Student: The target is SH3 domain-binding glutamic acid-rich-like protein 3 from Syngnathidae: MSKPACLVCFLTHTFCHRMLLEITCFGVQVAVMPVKVFYTSVSSSHEIKKGQQKLFMVLESKKIPFEKVDIAASDADKGLMRSIAGNPTALPPQICNGDTYCGDMSAFEEALECEDLEAFLKI

The starting nanobody, numbered sequentially, is: QVQLQESGGGLVQAGGSLRLSCAASGSTFSILLGGWYRQAPGKEREFVAAIDDDGGTYYADSVKGRFTISRDNAKNTVYLQMNSLKPEDTAVYYCAVLALSESLSLYWGQGTQVTVSS

Here is the predicted structure of the unmutated complex.
Amino acid sequence: MSKPACLVCFLTHTFCHRMLLEITCFGVQVAVMPVKVFYTSVSSSHEIKKGQQKLFMVLESKKIPFEKVDIAASDADKGLMRSIAGNPTALPPQICNGDTYCGDMSAFEEALECEDLEAFLKI
Amino acid sequence: QVQLQESGGGLVQAGGSLRLSCAASGSTFSILLGGWYRQAPGKEREFVAAIDDDGGTYYADSVKGRFTISRDNAKNTVYLQMNSLKPEDTAVYYCAVLALSESLSLYWGQGTQVTVSS
Repeated sequence: MSKPACLVCFLTHTFCHRMLLEITCFGVQVAVMPVKVFYTSVSSSHEIKKGQQKLFMVLESKKIPFEKVDIAASDADKGLMRSIAGNPTALPPQICNGDTYCGDMSAFEEALECEDLEAFLKI
Repeated sequence: QVQLQESGGGLVQAGGSLRLSCAASGSTFSILLGGWYRQAPGKEREFVAAIDDDGGTYYADSVKGRFTISRDNAKNTVYLQMNSLKPEDTAVYYCAVLALSESLSLYWGQGTQVTVSS
């Protein structure tokens, strides 16, 4: 397992400047909900359900504000999740900061192990 | 299907200890994630602690070093040992459990009052 100072964790994070413009245009406080988690309320996969709940609990434990987006409630949000991830078959959960892709559950767990979660979430 | 039985709340003086229990009964096969949230009057519900099925633990900063979460898989029970209690810990404590029965679902307890007097 990589340690907190692992170079790979530090090098995998990028910013997209577009979200700052969208947040400003909406007039919503950027610091409230920049992080979005696409998830599904309907799944037969125990691994997906467990991963989603663990993701929520970890973010809550660190007091990181986030928005949950249920792709089971909206085909448009499912398409958006896959578009942001750049993967037409992406499965939830998928994490982004505005329109900037952060990663999937595996990338999230890697960031957590490297104690690099804030860089992963681009906050 | 799954019923959560919370216990261990009550009144305690500052500096004291309490141990909360959350037992999942009924047709529960296993608990994948277990945790505790709390809500003081006039405040939003906040995360306290959680434990996963691999033994990983997660704590709010306000309780680290004072609270310890643990689990007993044979009893499908999650515990919260609360030491060095402060008046700020006064709240209704809710157990939240991702449990497998016929399906995998998140269940919430009814809440148990913890009151810490100065």

Tutor: Every structure here, and every gain, loss or lack of change, is computed rather than measured.

Student: The first variant combines Y58G in CDR2 with L106Y in CDR3. The original residues pack against the target's V58 and Q53, respectively. How does it fare?

Tutor: It scores far below the starting design, with no reliable binding mode. Removing one ring may leave a gap and adding another may crowd the interface, but their effects cannot be separated.

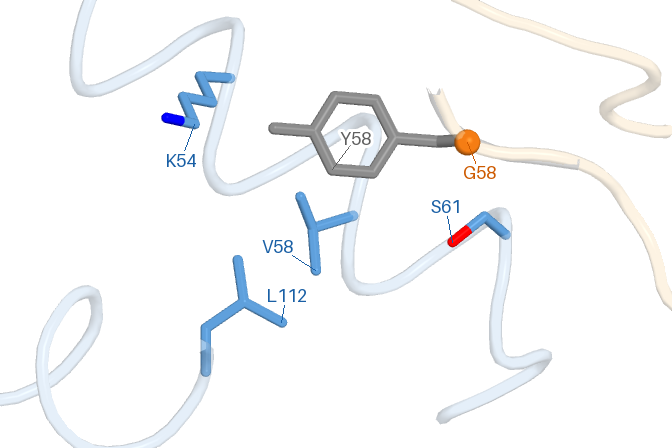
Y58G overlaid on the earlier pose near target K54, V58 and S61, with the old side chain gray, the new residue orange and target residues blue. Only one of the repeated predictions is pictured each time, with dashes for its possible hydrogen bonds; the discussion ignores those that don't recur across predictions.

Student: What about L104I? This CDR3 leucine rests against the target's H46 and K49, and makes a backbone hydrogen bond to K49.

Tutor: Predicted affinity falls sharply, and the placement becomes uncertain. Isoleucine is just as large but branches nearer the backbone, so shape probably matters here.

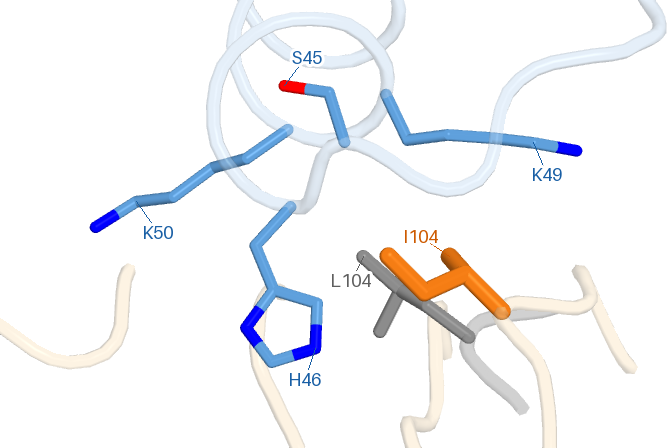
L104I beside target H46, K49 and K50.

Student: Next come L33A and A50P. In CDR1, L33 lies against the target's Q53 and K54, while A50 in CDR2 only grazes its M57.

Tutor: The pair is predicted to be very harmful, and no convincing complex emerges. Alanine may give up useful packing, or proline may distort the strand.

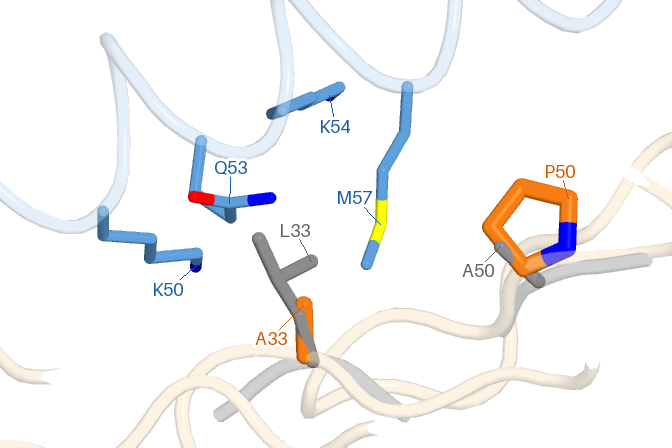
L33A and A50P overlaid on the earlier pose near target Q53, K54 and M57.

Student: And L106V, at the leucine touching the target's Q53?

Tutor: It underperforms badly in silico, without a dependable pose. The shorter valine may fail to reach Q53.

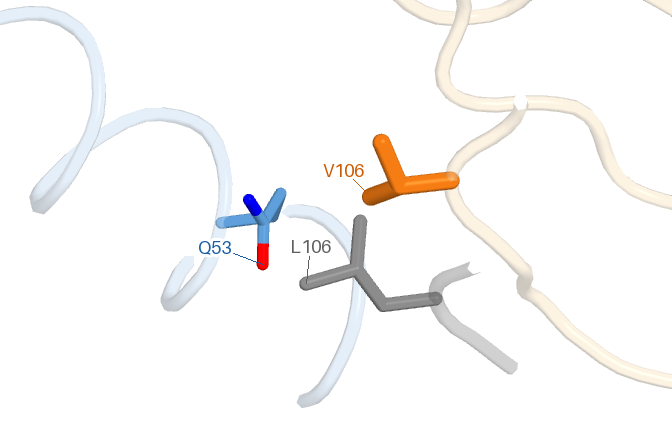
L106V beside target Q53.

Student: What does Y58R do to the contact with the target's V58?

Tutor: It is expected to reduce affinity greatly, and the binding geometry is unresolved. Arginine plausibly makes a poor partner for valine and brings positive charge near the target's K54.

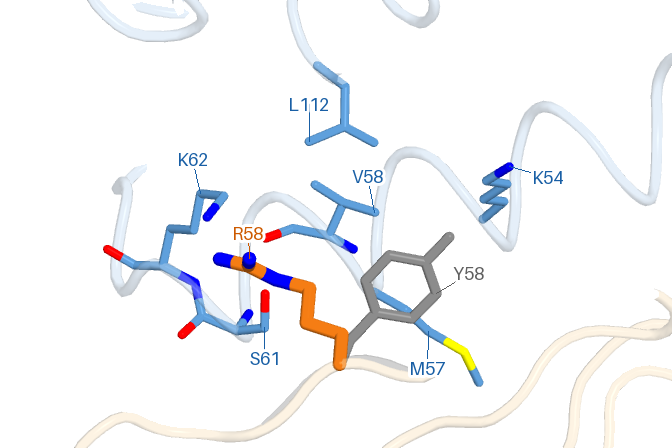
Y58R overlaid on the earlier pose near target K54, M57 and V58.

Student: Consider L98Q with L100T, both in CDR3. L98 packs against the target's K50 and Q53, and L100 against its H46.

Tutor: This variant scores far below the baseline and has no settled pose. Both replacements are polar, so lost hydrophobic packing is a reasonable guess, though either could be responsible.

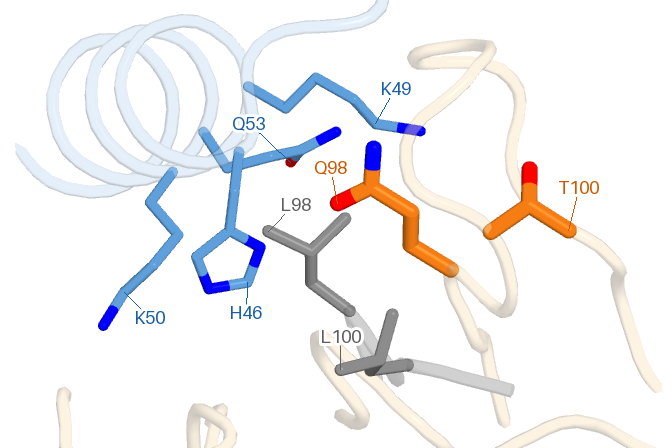
L98Q and L100T near target H46, K50 and Q53.

Student: Y59L changes a CDR2 residue that just brushes the target's S61. Does that matter?

Tutor: Predicted affinity falls. Leucine brushes S61 too, and the binder's Y58 gains packing against the target's K54, so the contacts do not explain the loss.

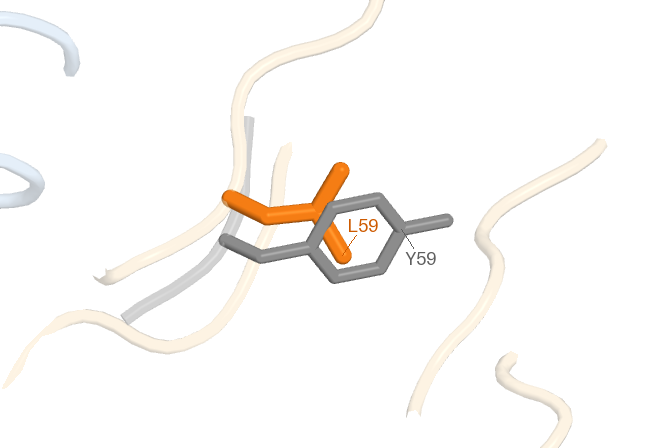
Y59L, with no target residue close enough to be drawn.

Student: How about A96F with L98W? A96 in CDR3 has no consistent target contact, while L98 meets the target's K50 and Q53.

Tutor: Together they are predicted to be very harmful, leaving no trustworthy pose. Two large rings may be more than this region can accommodate.

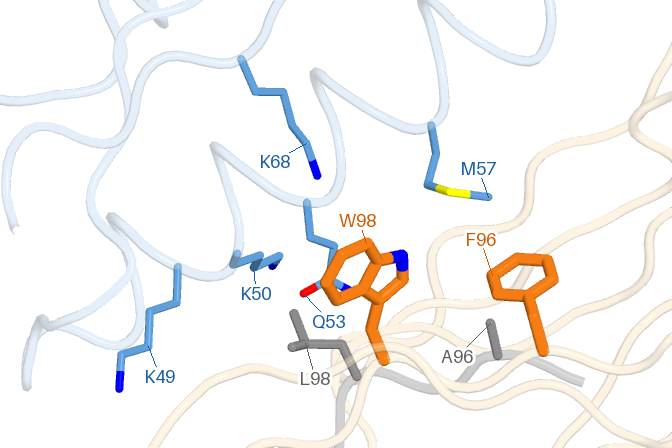
A96F and L98W near target K50, Q53 and M57.

Student: And L98Y alone, against the same K50 and Q53?

Tutor: It underperforms by a wide margin in silico, again without a clear placement. Alongside the glutamine and tryptophan variants, this suggests a preference for a medium-sized aliphatic side chain, although only tyrosine is isolated.

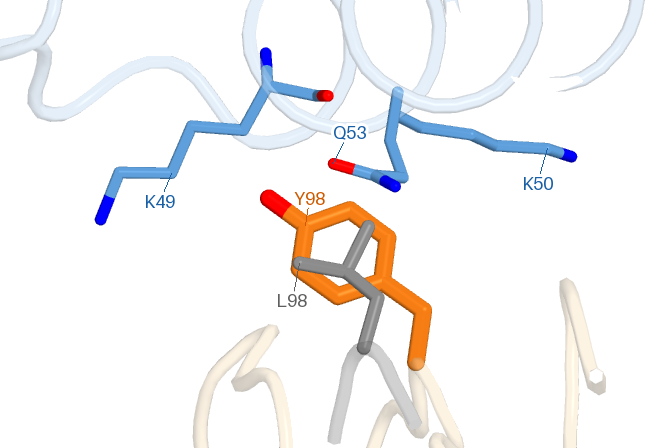
L98Y beside target K49, K50 and Q53.

Student: Next is D52E with Y59D, both in CDR2. D52 forms a salt bridge with the target's K54, and Y59 brushes its S61.

Tutor: Predicted affinity rises sharply, and this becomes the baseline. E52 forms salt bridges with both K50 and K54 and packs against K54, while D59 still hardly meets S61. Glutamate's extra methylene probably lets it reach both lysines. Added negative charge at 59 could also help, so neither mutation gets sole credit.

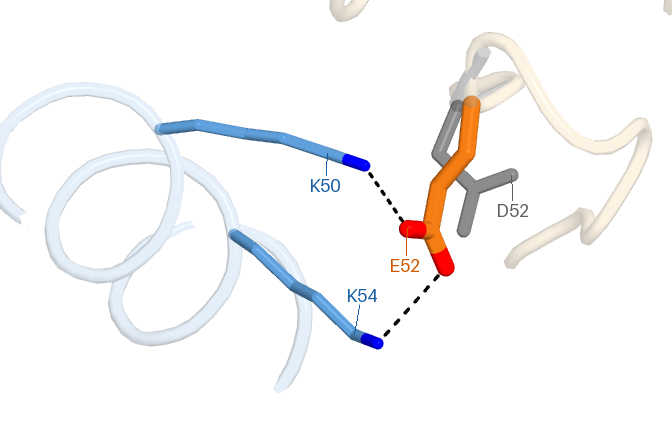
D52E beside target K50 and K54.

Student: In this baseline, Y58 hydrogen-bonds to the target's K54 and packs against its V58. What happens with Y58F?

Tutor: It outperforms the baseline in silico and is carried forward. The hydrogen bond goes, but F58 packs against the target's K54, M57 and V58. The binder's Y37 also gains packing with M57, and E52 with K50. Without the hydroxyl, the ring seems to sit better on this largely nonpolar patch, which fits the poor showing of the glycine and arginine variants.

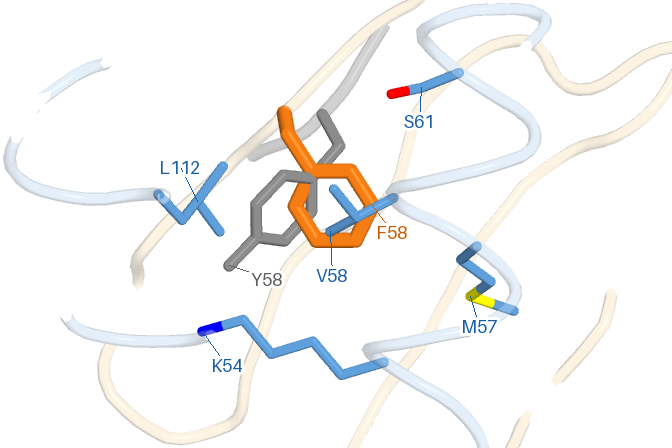
Y58F beside target K54, M57 and V58.

Student: What about E52S with L104I? E52 packs and pairs with the target's K50 and K54, while L104 holds its H46 and K49.

Tutor: The combination is expected to reduce affinity greatly, and its pose is uncertain. Serine cannot form salt bridges, but L104I is already very harmful alone in the predictions, so serine's share is unknown.

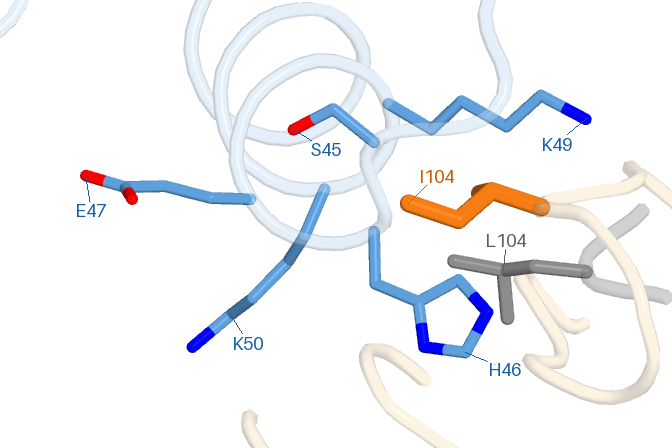
L104I overlaid on the earlier pose near target H46, K49 and K50.

Student: Now take F58Y with L104P. F58 covers the target's K54, M57 and V58, and L104 has its H46 and K49 contacts, including the backbone hydrogen bond.

Tutor: This scores far below the baseline. Y58 regains its hydrogen bond to K54 but packs only there. P104 touches the target's S44, S45, H46 and K49, and the binder's L32 picks up H46, yet the backbone bond disappears. Proline lacks an amide hydrogen and restricts the loop, which probably adds to the cost of restoring tyrosine.

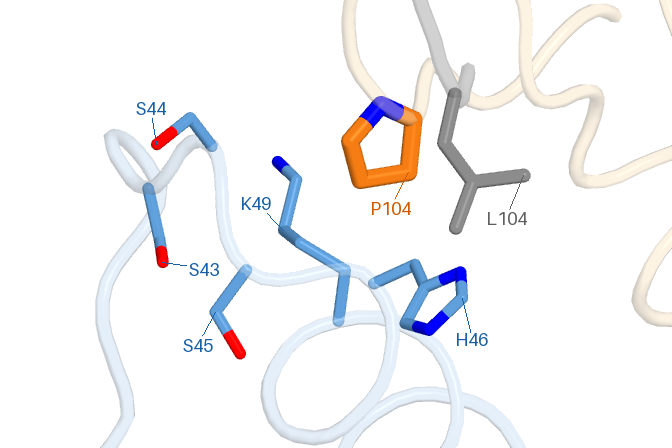
L104P beside target S44, S45, H46 and K49.

Student: D53 in CDR2 makes a salt bridge with the target's K50. How does D53Y do?

Tutor: Predicted affinity falls steeply, with no credible complex. Tyrosine removes the charge and adds bulk, and either could upset the fit around that lysine.

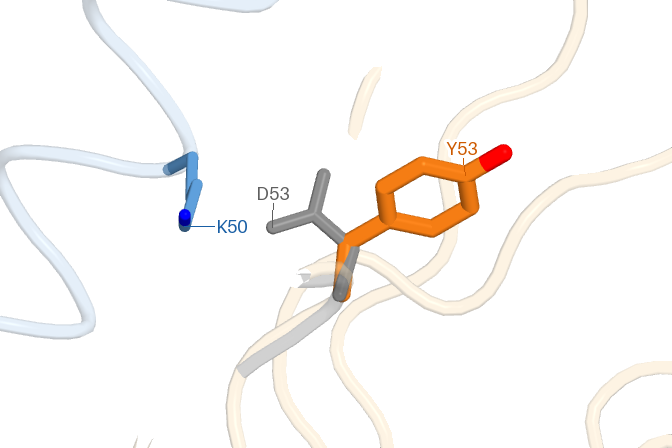
D53Y overlaid on the earlier pose near target K50.

Student: And L32D, where a CDR1 leucine packs against the target's K50?

Tutor: It is predicted to be harmful. D32 makes only glancing contact with K50. The binder's E52 stops packing against K50, and L104 loses both its H46 contact and its backbone bond to K49. New packing of L98 with the target's Q53 and L106 with its M57 apparently does not compensate. This position seems to suit covering the lysine's hydrocarbon stem better than offering another charge.

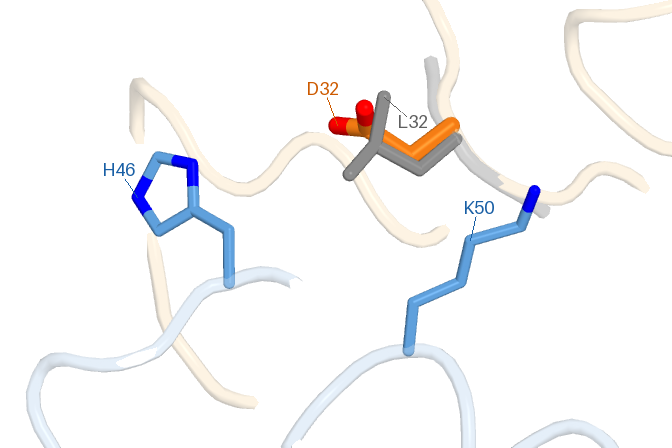
L32D beside target H46 and K50.

Student: What about D53S with L104A? The original residues supply a salt bridge to the target's K50 and the contacts with its H46 and K49.

Tutor: The variant underperforms heavily in silico and lacks a reliable pose. Lost charge pairing, lost packing or both could account for it.

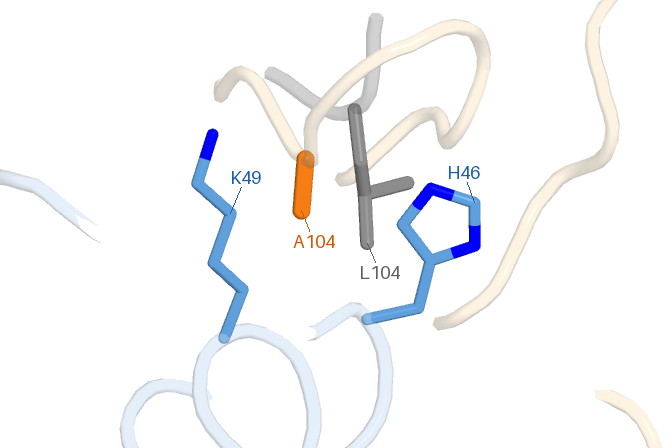
L104A overlaid on the earlier pose near target H46 and K49.

Student: Which design is best overall?

Tutor: The one carrying D52E, Y58F and Y59D, which scores far above the start and has a confidently predicted interface: QVQLQESGGGLVQAGGSLRLSCAASGSTFSILLGGWYRQAPGKEREFVAAIEDDGGTFDADSVKGRFTISRDNAKNTVYLQMNSLKPEDTAVYYCAVLALSESLSLYWGQGTQVTVSS

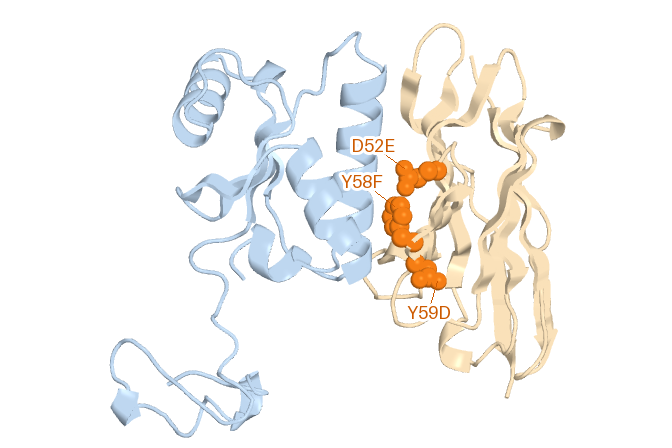
The final complex, with the target pale blue, the binder pale orange and side chains that differ from the start as orange spheres.

Student: So what does this target want from a binder?

Tutor: The predictions favor acids and hydrophobic side chains arranged along its lysine-rich helix. Binder E52 and D53 pair with target K50 and K54, with glutamate reaching both. At binder position 58, phenylalanine is preferred for covering target K54, M57 and V58. D59 belongs to the best design, but its own contribution is unclear.

Binder leucines supply much of the remaining packing: L32 and L98 against target K50, L33 against Q53, K54 and M57, L100 against H46, L104 against H46 and K49, and L106 against Q53. In the framework, Y37 and F47 meet target M57 and E60, and E46 forms a salt bridge with target K63, though no variant probes these three.

The predictions argue against isoleucine at binder position 104, valine at 106, tyrosine at 53 or 98, arginine at 58, leucine at 59 and aspartate at 32. They favor keeping the leucines' shapes and L104's backbone hydrogen bond, and placing negative charge where it can reach the lysines without sacrificing packing.